# Substitutions in a minibinder against O-acetyl-ADP-ribose deacetylase

The starting design is a helical minibinder of 93 residues, modelled with its second and third helices against a patch of loops and helix on O-acetyl-ADP-ribose deacetylase.

Target sequence: MPLEIVQGDITKMKVDAVVNAANRSLMMGGGVCGAIFRAAGVKALQAECDGIGYCRMGGAVITRGYALDAKYVIHTVGPVWQGGEYREEQILTASYTNSLNLALAHKLHSIAFPLISAGIFGYPAKEAIRVAVSAIRRFPHLHDMKVYLVLFDRETFELAEGI

Starting design: SEEEIKRRIARLMRRYERRLARQMAESPRIRALFEMLTNPEGFTVEDIGDIAQILIESLRRRGDDPEAQRLAQEILDAFRRDGFGELLRGLDQ

Folding the sequences together gives this model.
Amino acid sequence: MPLEIVQGDITKMKVDAVVNAANRSLMMGGGVCGAIFRAAGVKALQAECDGIGYCRMGGAVITRGYALDAKYVIHTVGPVWQGGEYREEQILTASYTNSLNLALAHKLHSIAFPLISAGIFGYPAKEAIRVAVSAIRRFPHLHDMKVYLVLFDRETFELAEGI
Amino acid sequence: SEEEIKRRIARLMRRYERRLARQMAESPRIRALFEMLTNPEGFTVEDIGDIAQILIESLRRRGDDPEAQRLAQEILDAFRRDGFGELLRGLDQ
Repeated sequence: MPLEIVQGDITKMKVDAVVNAANRSLMMGGGVCGAIFRAAGVKALQAECDGIGYCRMGGAVITRGYALDAKYVIHTVGPVWQGGEYREEQILTASYTNSLNLALAHKLHSIAFPLISAGIFGYPAKEAIRVAVSAIRRFPHLHDMKVYLVLFDRETFELAEGI
Repeated sequence: SEEEIKRRIARLMRRYERRLARQMAESPRIRALFEMLTNPEGFTVEDIGDIAQILIESLRRRGDDPEAQRLAQEILDAFRRDGFGELLRGLDQ
């Protein structure tokens, strides 16, 4: 199947790229971002991110994966939830599509996404899952790419059932 | 126009190039952000605002460097004085 929803630890995924739920300054953060930085090697990954310097909201940039099993990290910046009236759905959709396009441009065949914007950024988890699944399923080149949506929590994974 | 705004911000930032030289030599992040601000083709005005905010915050985080603190404040004041204060409203929150 082109899209598979799994419960697990994204830093352990054996894929061409893992996606980091990044901030615009590309600094190590908490949550899944912190886990990815620690698993990749904080100093090396931060140094490459520092050289890039900025990623726009809804945008995506790529770095090496360093100590991760993944070859690359794709950093994307989802919206901070402000109630739904500030184009959050469109920006979150762009995070998924820009990440997928970047993976395609690098000729990658597998990619693992966290649930972008749902943690500290506050996007309601069920709505974030709906946006993720919709954006990924509508991606025109999905047939040649294995995409994982990796949900850390059992509670969040159970919300994905039936989508 | 957006191209005119970006050009004016690039000129503003170039005034600080010599004073930022040590900061850029010591920080690839500050160098990358400065280069984007002075070469703004391909960025929107919103991007330029974000990048400037991140530069000012990066200078502020060099807490044991009095020149970095002065530069952060001077650049912030210059943006406000030249009518670009709205681009930096994230620093006020």

Every structure and binding outcome here is computed, and none is measured.

From helix 2, binder R29 forms a salt bridge with target D50, hydrogen bonds to the backbone of target S25 and G53, and lies against target M27. Binder L33 rests on target G53. Binder M36, D47, D50, I51 and I54 surround target Y54, while binder D47 and D50 also pair with target R56 and R24, respectively. Both chains have a D50.

Substitutions are always in the binder. Each variant is compared with its parent, the best design up to that point.

## L33T+M36T

Carrying L33T+M36T, the binder is predicted to bind far worse than the parent. Binder L33 and M36 cover target G53 and Y54, and with threonines there, no reliable pose emerges. Threonine is shorter and more polar, so it probably leaves this surface poorly covered.

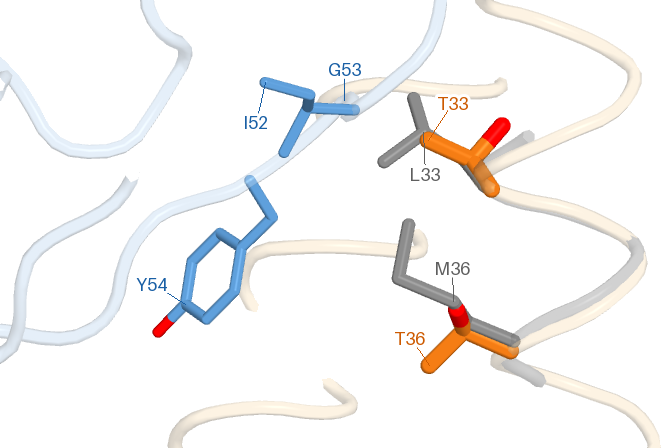
M36T and L33T beside target I52, G53 and Y54, with old side chains gray, new ones orange and target residues blue. Dashes in these pictures mark polar contacts in a single prediction; only those that persist from model to model count as bonds in the text.

## F43L+D50S

The F43L+D50S variant should bind much less avidly than the parent. Binder F43 only grazes target R56, whereas binder D50 pairs with target R24 and hydrogen bonds to target Y54. The variant cannot be placed with confidence. Serine's lack of charge is the likelier cause, though neither substitution is tested alone.

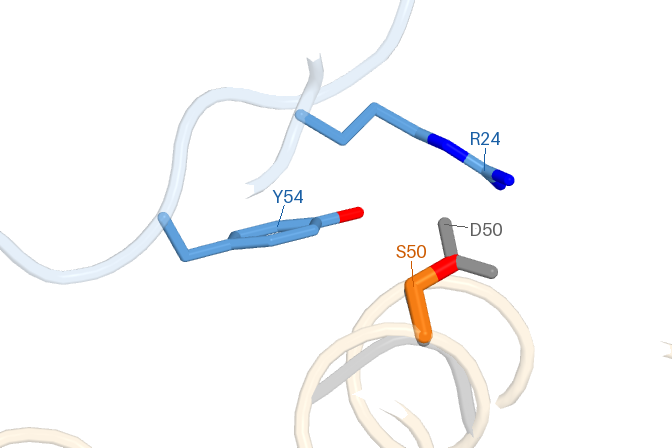
D50S near target R24 and Y54, with the variant overlaid on the parent's pose.

## F43D+D47V

For F43D+D47V, the prediction is reduced binding. Binder V47 still lies against target Y54, but cannot make the aspartate's hydrogen bond to it or its salt bridge to target R56. Binder D43 makes no lasting contact, and binder D50 stops packing against target R24. A new backbone hydrogen bond between binder R29 and target D50 apparently does not compensate.

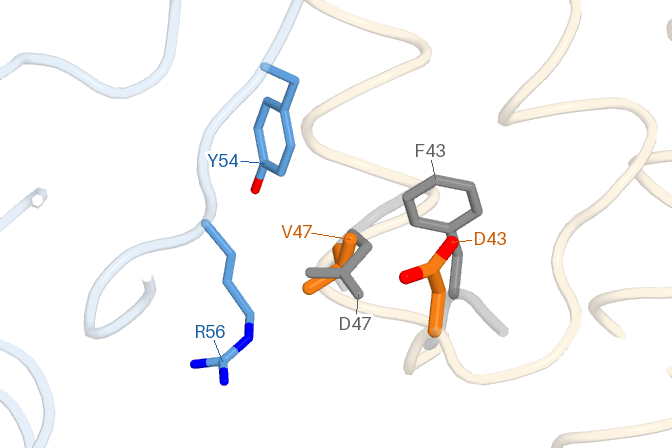
D47V and F43D with target Y54 and R56.

## R29L+I54Q

With R29L+I54Q in place, the binder is expected to fall far short of the parent. Leucine cannot reproduce binder R29's salt bridge or side-chain hydrogen bonds, and glutamine puts a polar group where binder I54 meets target R24, S25 and Y54. Either could explain why no dependable pose is found.

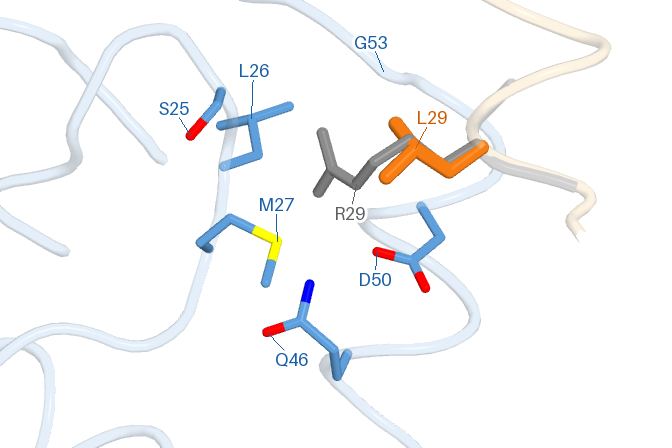
R29L near target S25, M27, D50 and G53, overlaid on the parent's pose.

## R29L+F43H

Carrying R29L+F43H, the binder has far weaker predicted binding than the parent. Again the placement is uncertain. Since binder F43 hardly reaches the target, suspicion falls on the substitution shared with the previous variant, which removes the positive charge facing target D50.

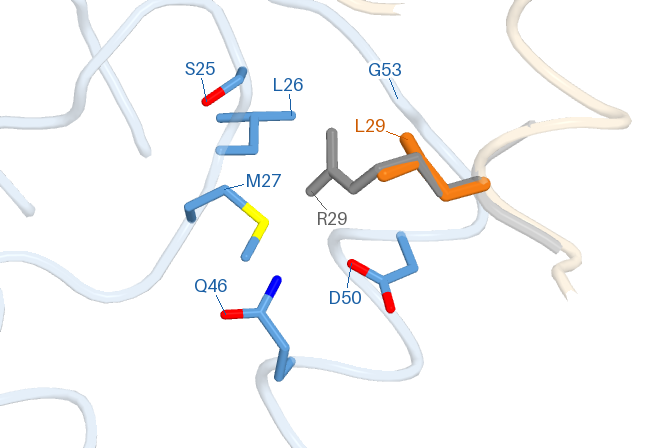
R29L superimposed on the parent's pose, beside target S25, M27, D50 and G53.

## R29K+L33V

The R29K+L33V variant should bind far less avidly than the parent. Lysine keeps the charge facing target D50 but has fewer hydrogen-bond donors, and valine has less reach than leucine toward target G53. With no trustworthy pose, this pair alone cannot show which change matters.

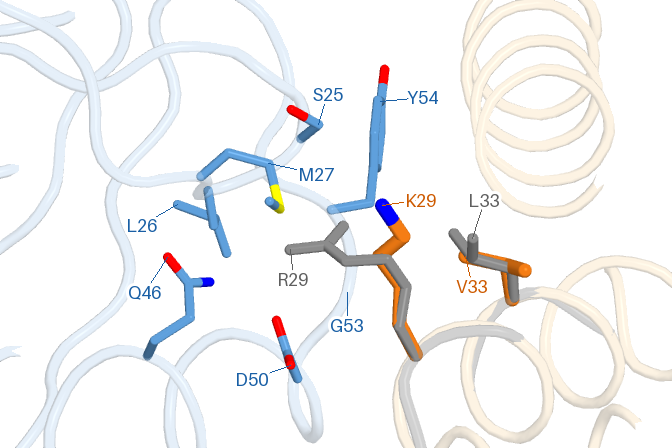
R29K and L33V near target S25, D50, G53 and Y54, overlaid on the parent's pose.

## R29N+D50F

For R29N+D50F, the prediction is sharply reduced binding. The binder gives up its charged partners for both target D50 and target R24, and no convincing complex forms. Neutral side chains, whether polar or aromatic, cannot replace those salt bridges.

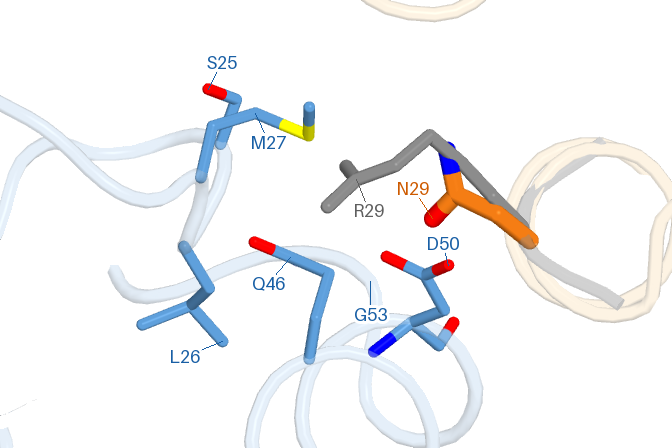
R29N beside target S25, M27, D50 and G53, placed on the parent's pose.

## E35R+D47E+G90N

With E35R+D47E+G90N in place, the binder is predicted to outbind the parent. Binder E47 keeps the salt bridge to target R56 but gives up the aspartate's contacts with target Y54. Its extra methylene may let it meet the arginine more comfortably. Binder positions 35 and 90 make no sustained target contact before or after, but could act through helix stability or overall charge. All three substitutions pass into the new parent.

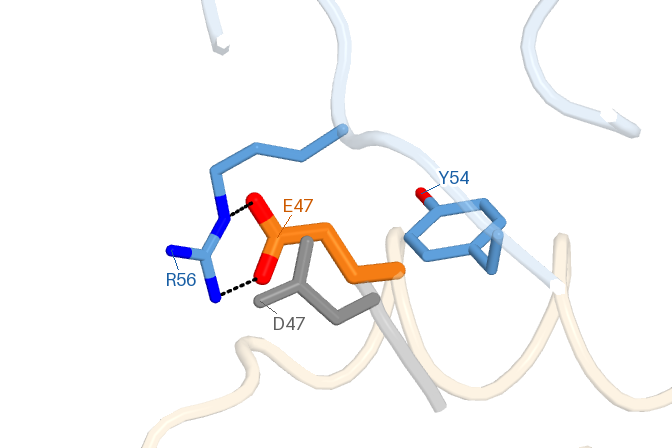
D47E with target Y54 and R56.

## R29H+A32Y+I54K

Carrying R29H+A32Y+I54K, the binder is predicted to bind much worse than the new parent. Its pose is unresolved, and there are several plausible causes. Histidine is a short, mostly neutral partner for target D50. Tyrosine adds bulk where binder A32 skims target residues 50 to 53, and lysine brings charge to binder I54's contact with target S25 and Y54.

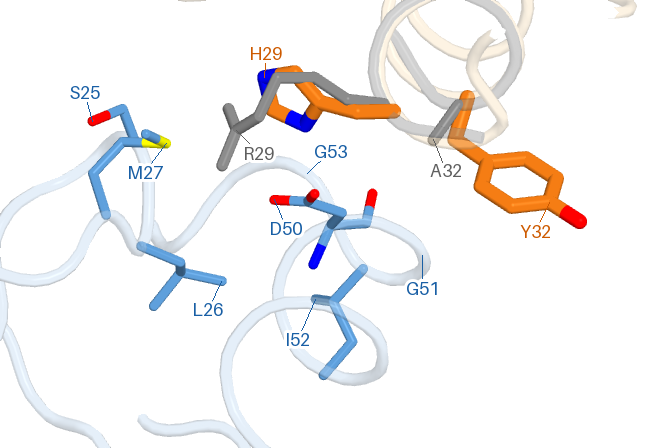
R29H and A32Y near target S25, M27 and D50 through G53, overlaid on the parent's pose.

## E47T+I54W

The E47T+I54W variant should bind far less avidly than the parent. The binder adopts a different pose. Its W54 lies against target M57, V80 and Q82 instead of S25 and Y54, while its T47 has no bridge to target R56 and only brushes target N23, V80 and F121. The large ring finds new contacts, but they apparently cannot replace the original arrangement.

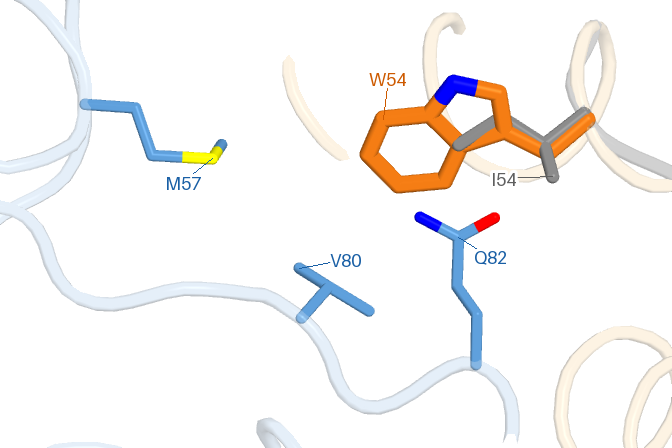
I54W with target M57, V80 and Q82, the parent overlaid on the new pose.

## R62K+E86A

For R62K+E86A, the prediction is essentially unchanged binding. Binder position 62, in a loop, and position 86, in helix 5, have no persistent target contact in either form. The parent is retained.

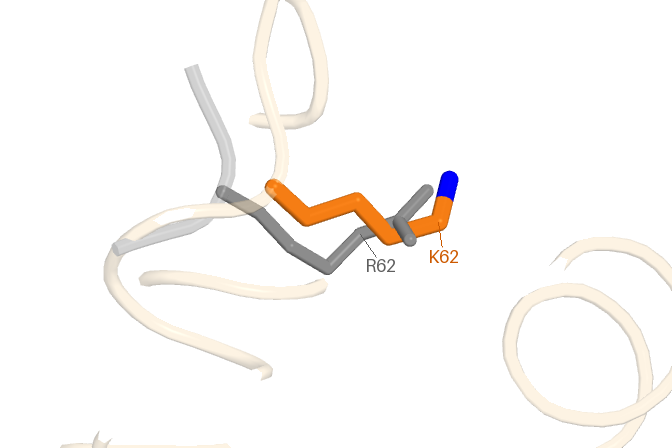
R62K, with no target residue near enough to draw.

## A32F+D50W+I54S

With A32F+D50W+I54S in place, the binder is expected to underperform the parent badly. No credible pose is obtained. Tryptophan removes the binder's acid facing target R24, serine offers little surface to target Y54, and phenylalanine may crowd the target around G51. Their effects cannot be separated.

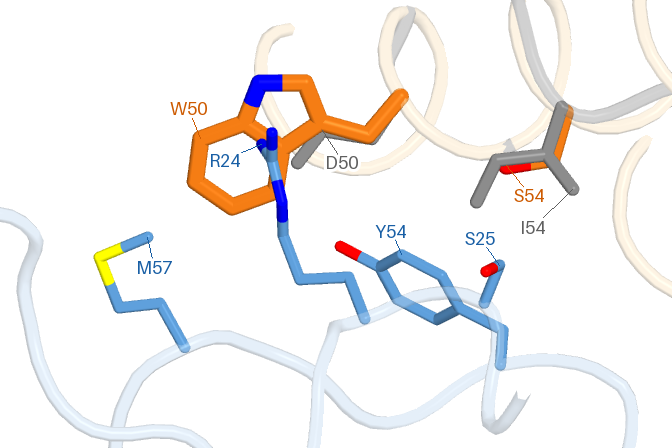
D50W and I54S near target R24, S25, Y54 and M57, overlaid on the parent's pose.

## E2S+A32N+S58E

Carrying E2S+A32N+S58E, the binder is predicted to bind far worse than the parent. Binder N32 gains a hydrogen bond to the backbone of target G51, but binder R29 loses its bond to target G53 and binder M36 leaves target Y54. Binder positions 2 and 58 stay out of steady contact. Asparagine may nudge helix 2 aside, so that a new hydrogen bond costs more than it brings.

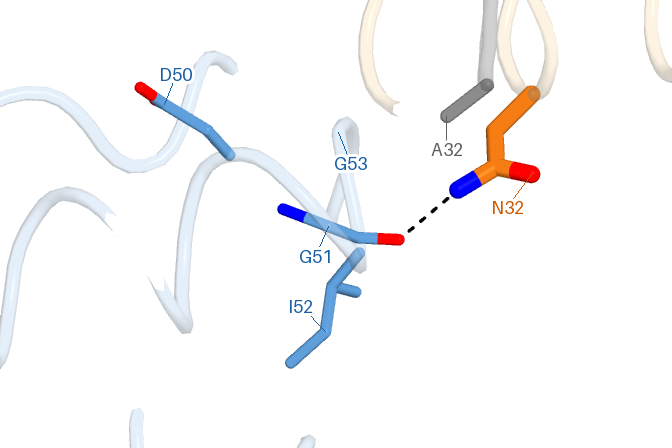
A32N with target D50, G51, I52 and G53.

## R29N+E47D

The R29N+E47D variant should bind much less avidly than the parent. Binder N29 still touches target D50, but without the salt bridge or the hydrogen bonds to target S25 and G53. Binder D47 trades the bridge to target R56 for packing and a hydrogen bond with target Y54. The nearby loop also lets go: binder G42 loses its backbone hydrogen bond to target R56, and binder F43 its contact with target Y54. Both shorter side chains thus give up ionic contacts, which probably explains the decline.

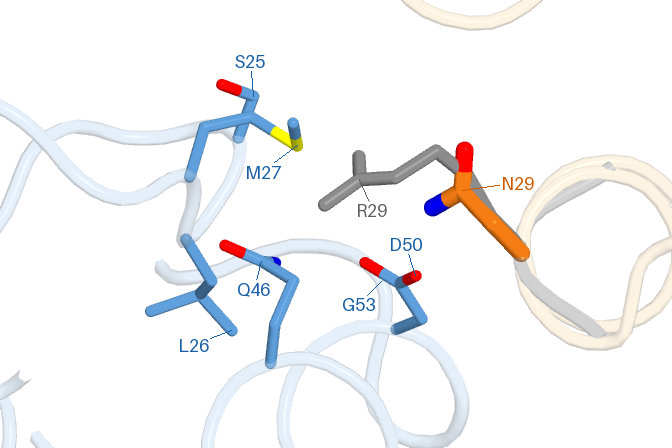
R29N with target S25, M27, D50 and G53.

## E26R+R29K

For E26R+R29K, the prediction is enhanced binding. Binder K29 keeps the salt bridge to target D50 and the hydrogen bond to target S25. It drops arginine's contacts with target M27 and G53 and gains a backbone-to-backbone hydrogen bond with target D50. Binder position 26 has no steady contact either way, so the source of the gain is unclear. Lysine can evidently serve here, which points to L33V in the earlier R29K+L33V result, although the parents differ. Both substitutions are carried forward.

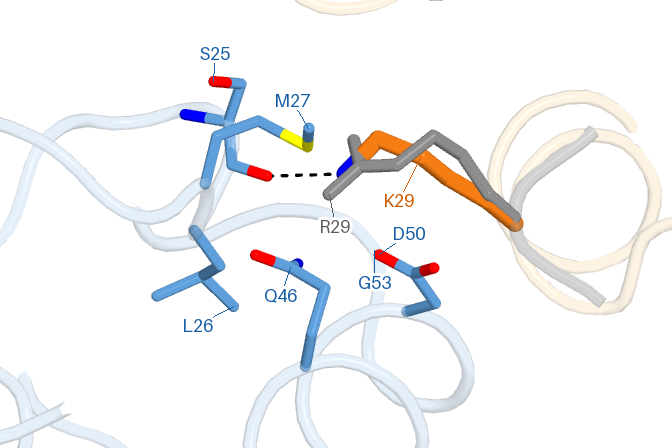
R29K with target S25, M27, D50 and G53.

## G42D+A52V

With G42D+A52V in place, the binder is predicted to outbind its parent. Binder D42 makes the same backbone hydrogen bond to target R56 as glycine, and binder position 52 remains without lasting target contact. The contacts do not explain the gain, though a stiffer loop or better internal packing might. Both substitutions are kept.

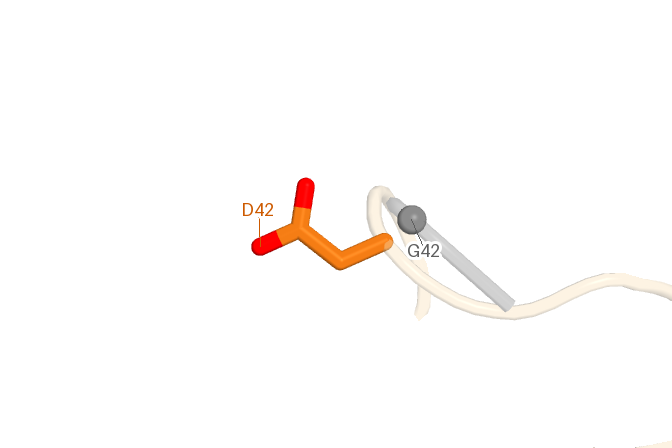
G42D, with no target residue close enough to appear.

## The resulting design

The best design carries E26R+R29K+E35R+G42D+D47E+A52V+G90N. It is predicted to bind far better than the starting design, and its interface is modelled with confidence. In this complex, binder K29 also reaches target M27 and G53, and binder E47 lies against target Y54.

Final sequence: SEEEIKRRIARLMRRYERRLARQMARSPKIRALFRMLTNPEDFTVEEIGDIVQILIESLRRRGDDPEAQRLAQEILDAFRRDGFGELLRNLDQ

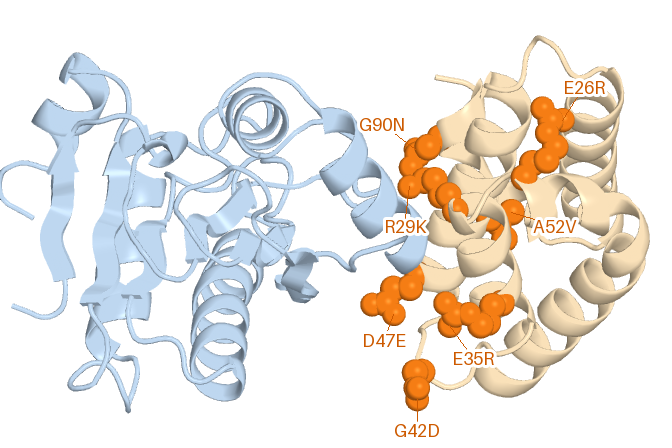
The whole final complex, with the target pale blue, the binder pale orange and side chains that differ from the start as orange spheres.

## What this target wants

The predictions favor complementary charges around a closely packed target Y54. Binder position 29 calls for a long, positive side chain, lysine or arginine, that reaches target D50 and the backbone of S25 and G53. Binder position 50 suits aspartate, facing target R24 and Y54. Binder position 47 suits an acid facing target R56, with glutamate in the best design, and the backbone of binder position 42 holds the same arginine.

Between these charges, the predictions favor nonpolar side chains: binder L33 over target G53, and binder M36, F43, I51 and I54 against target Y54. Binder position 32 appears best left small.

The changes to avoid are neutralizing the salt-bridge partners, shortening binder L33 or M36, enlarging binder A32, and making binder I54 polar or much bulkier. Because every variant combines substitutions, these preferences are inferences from the pattern across variants.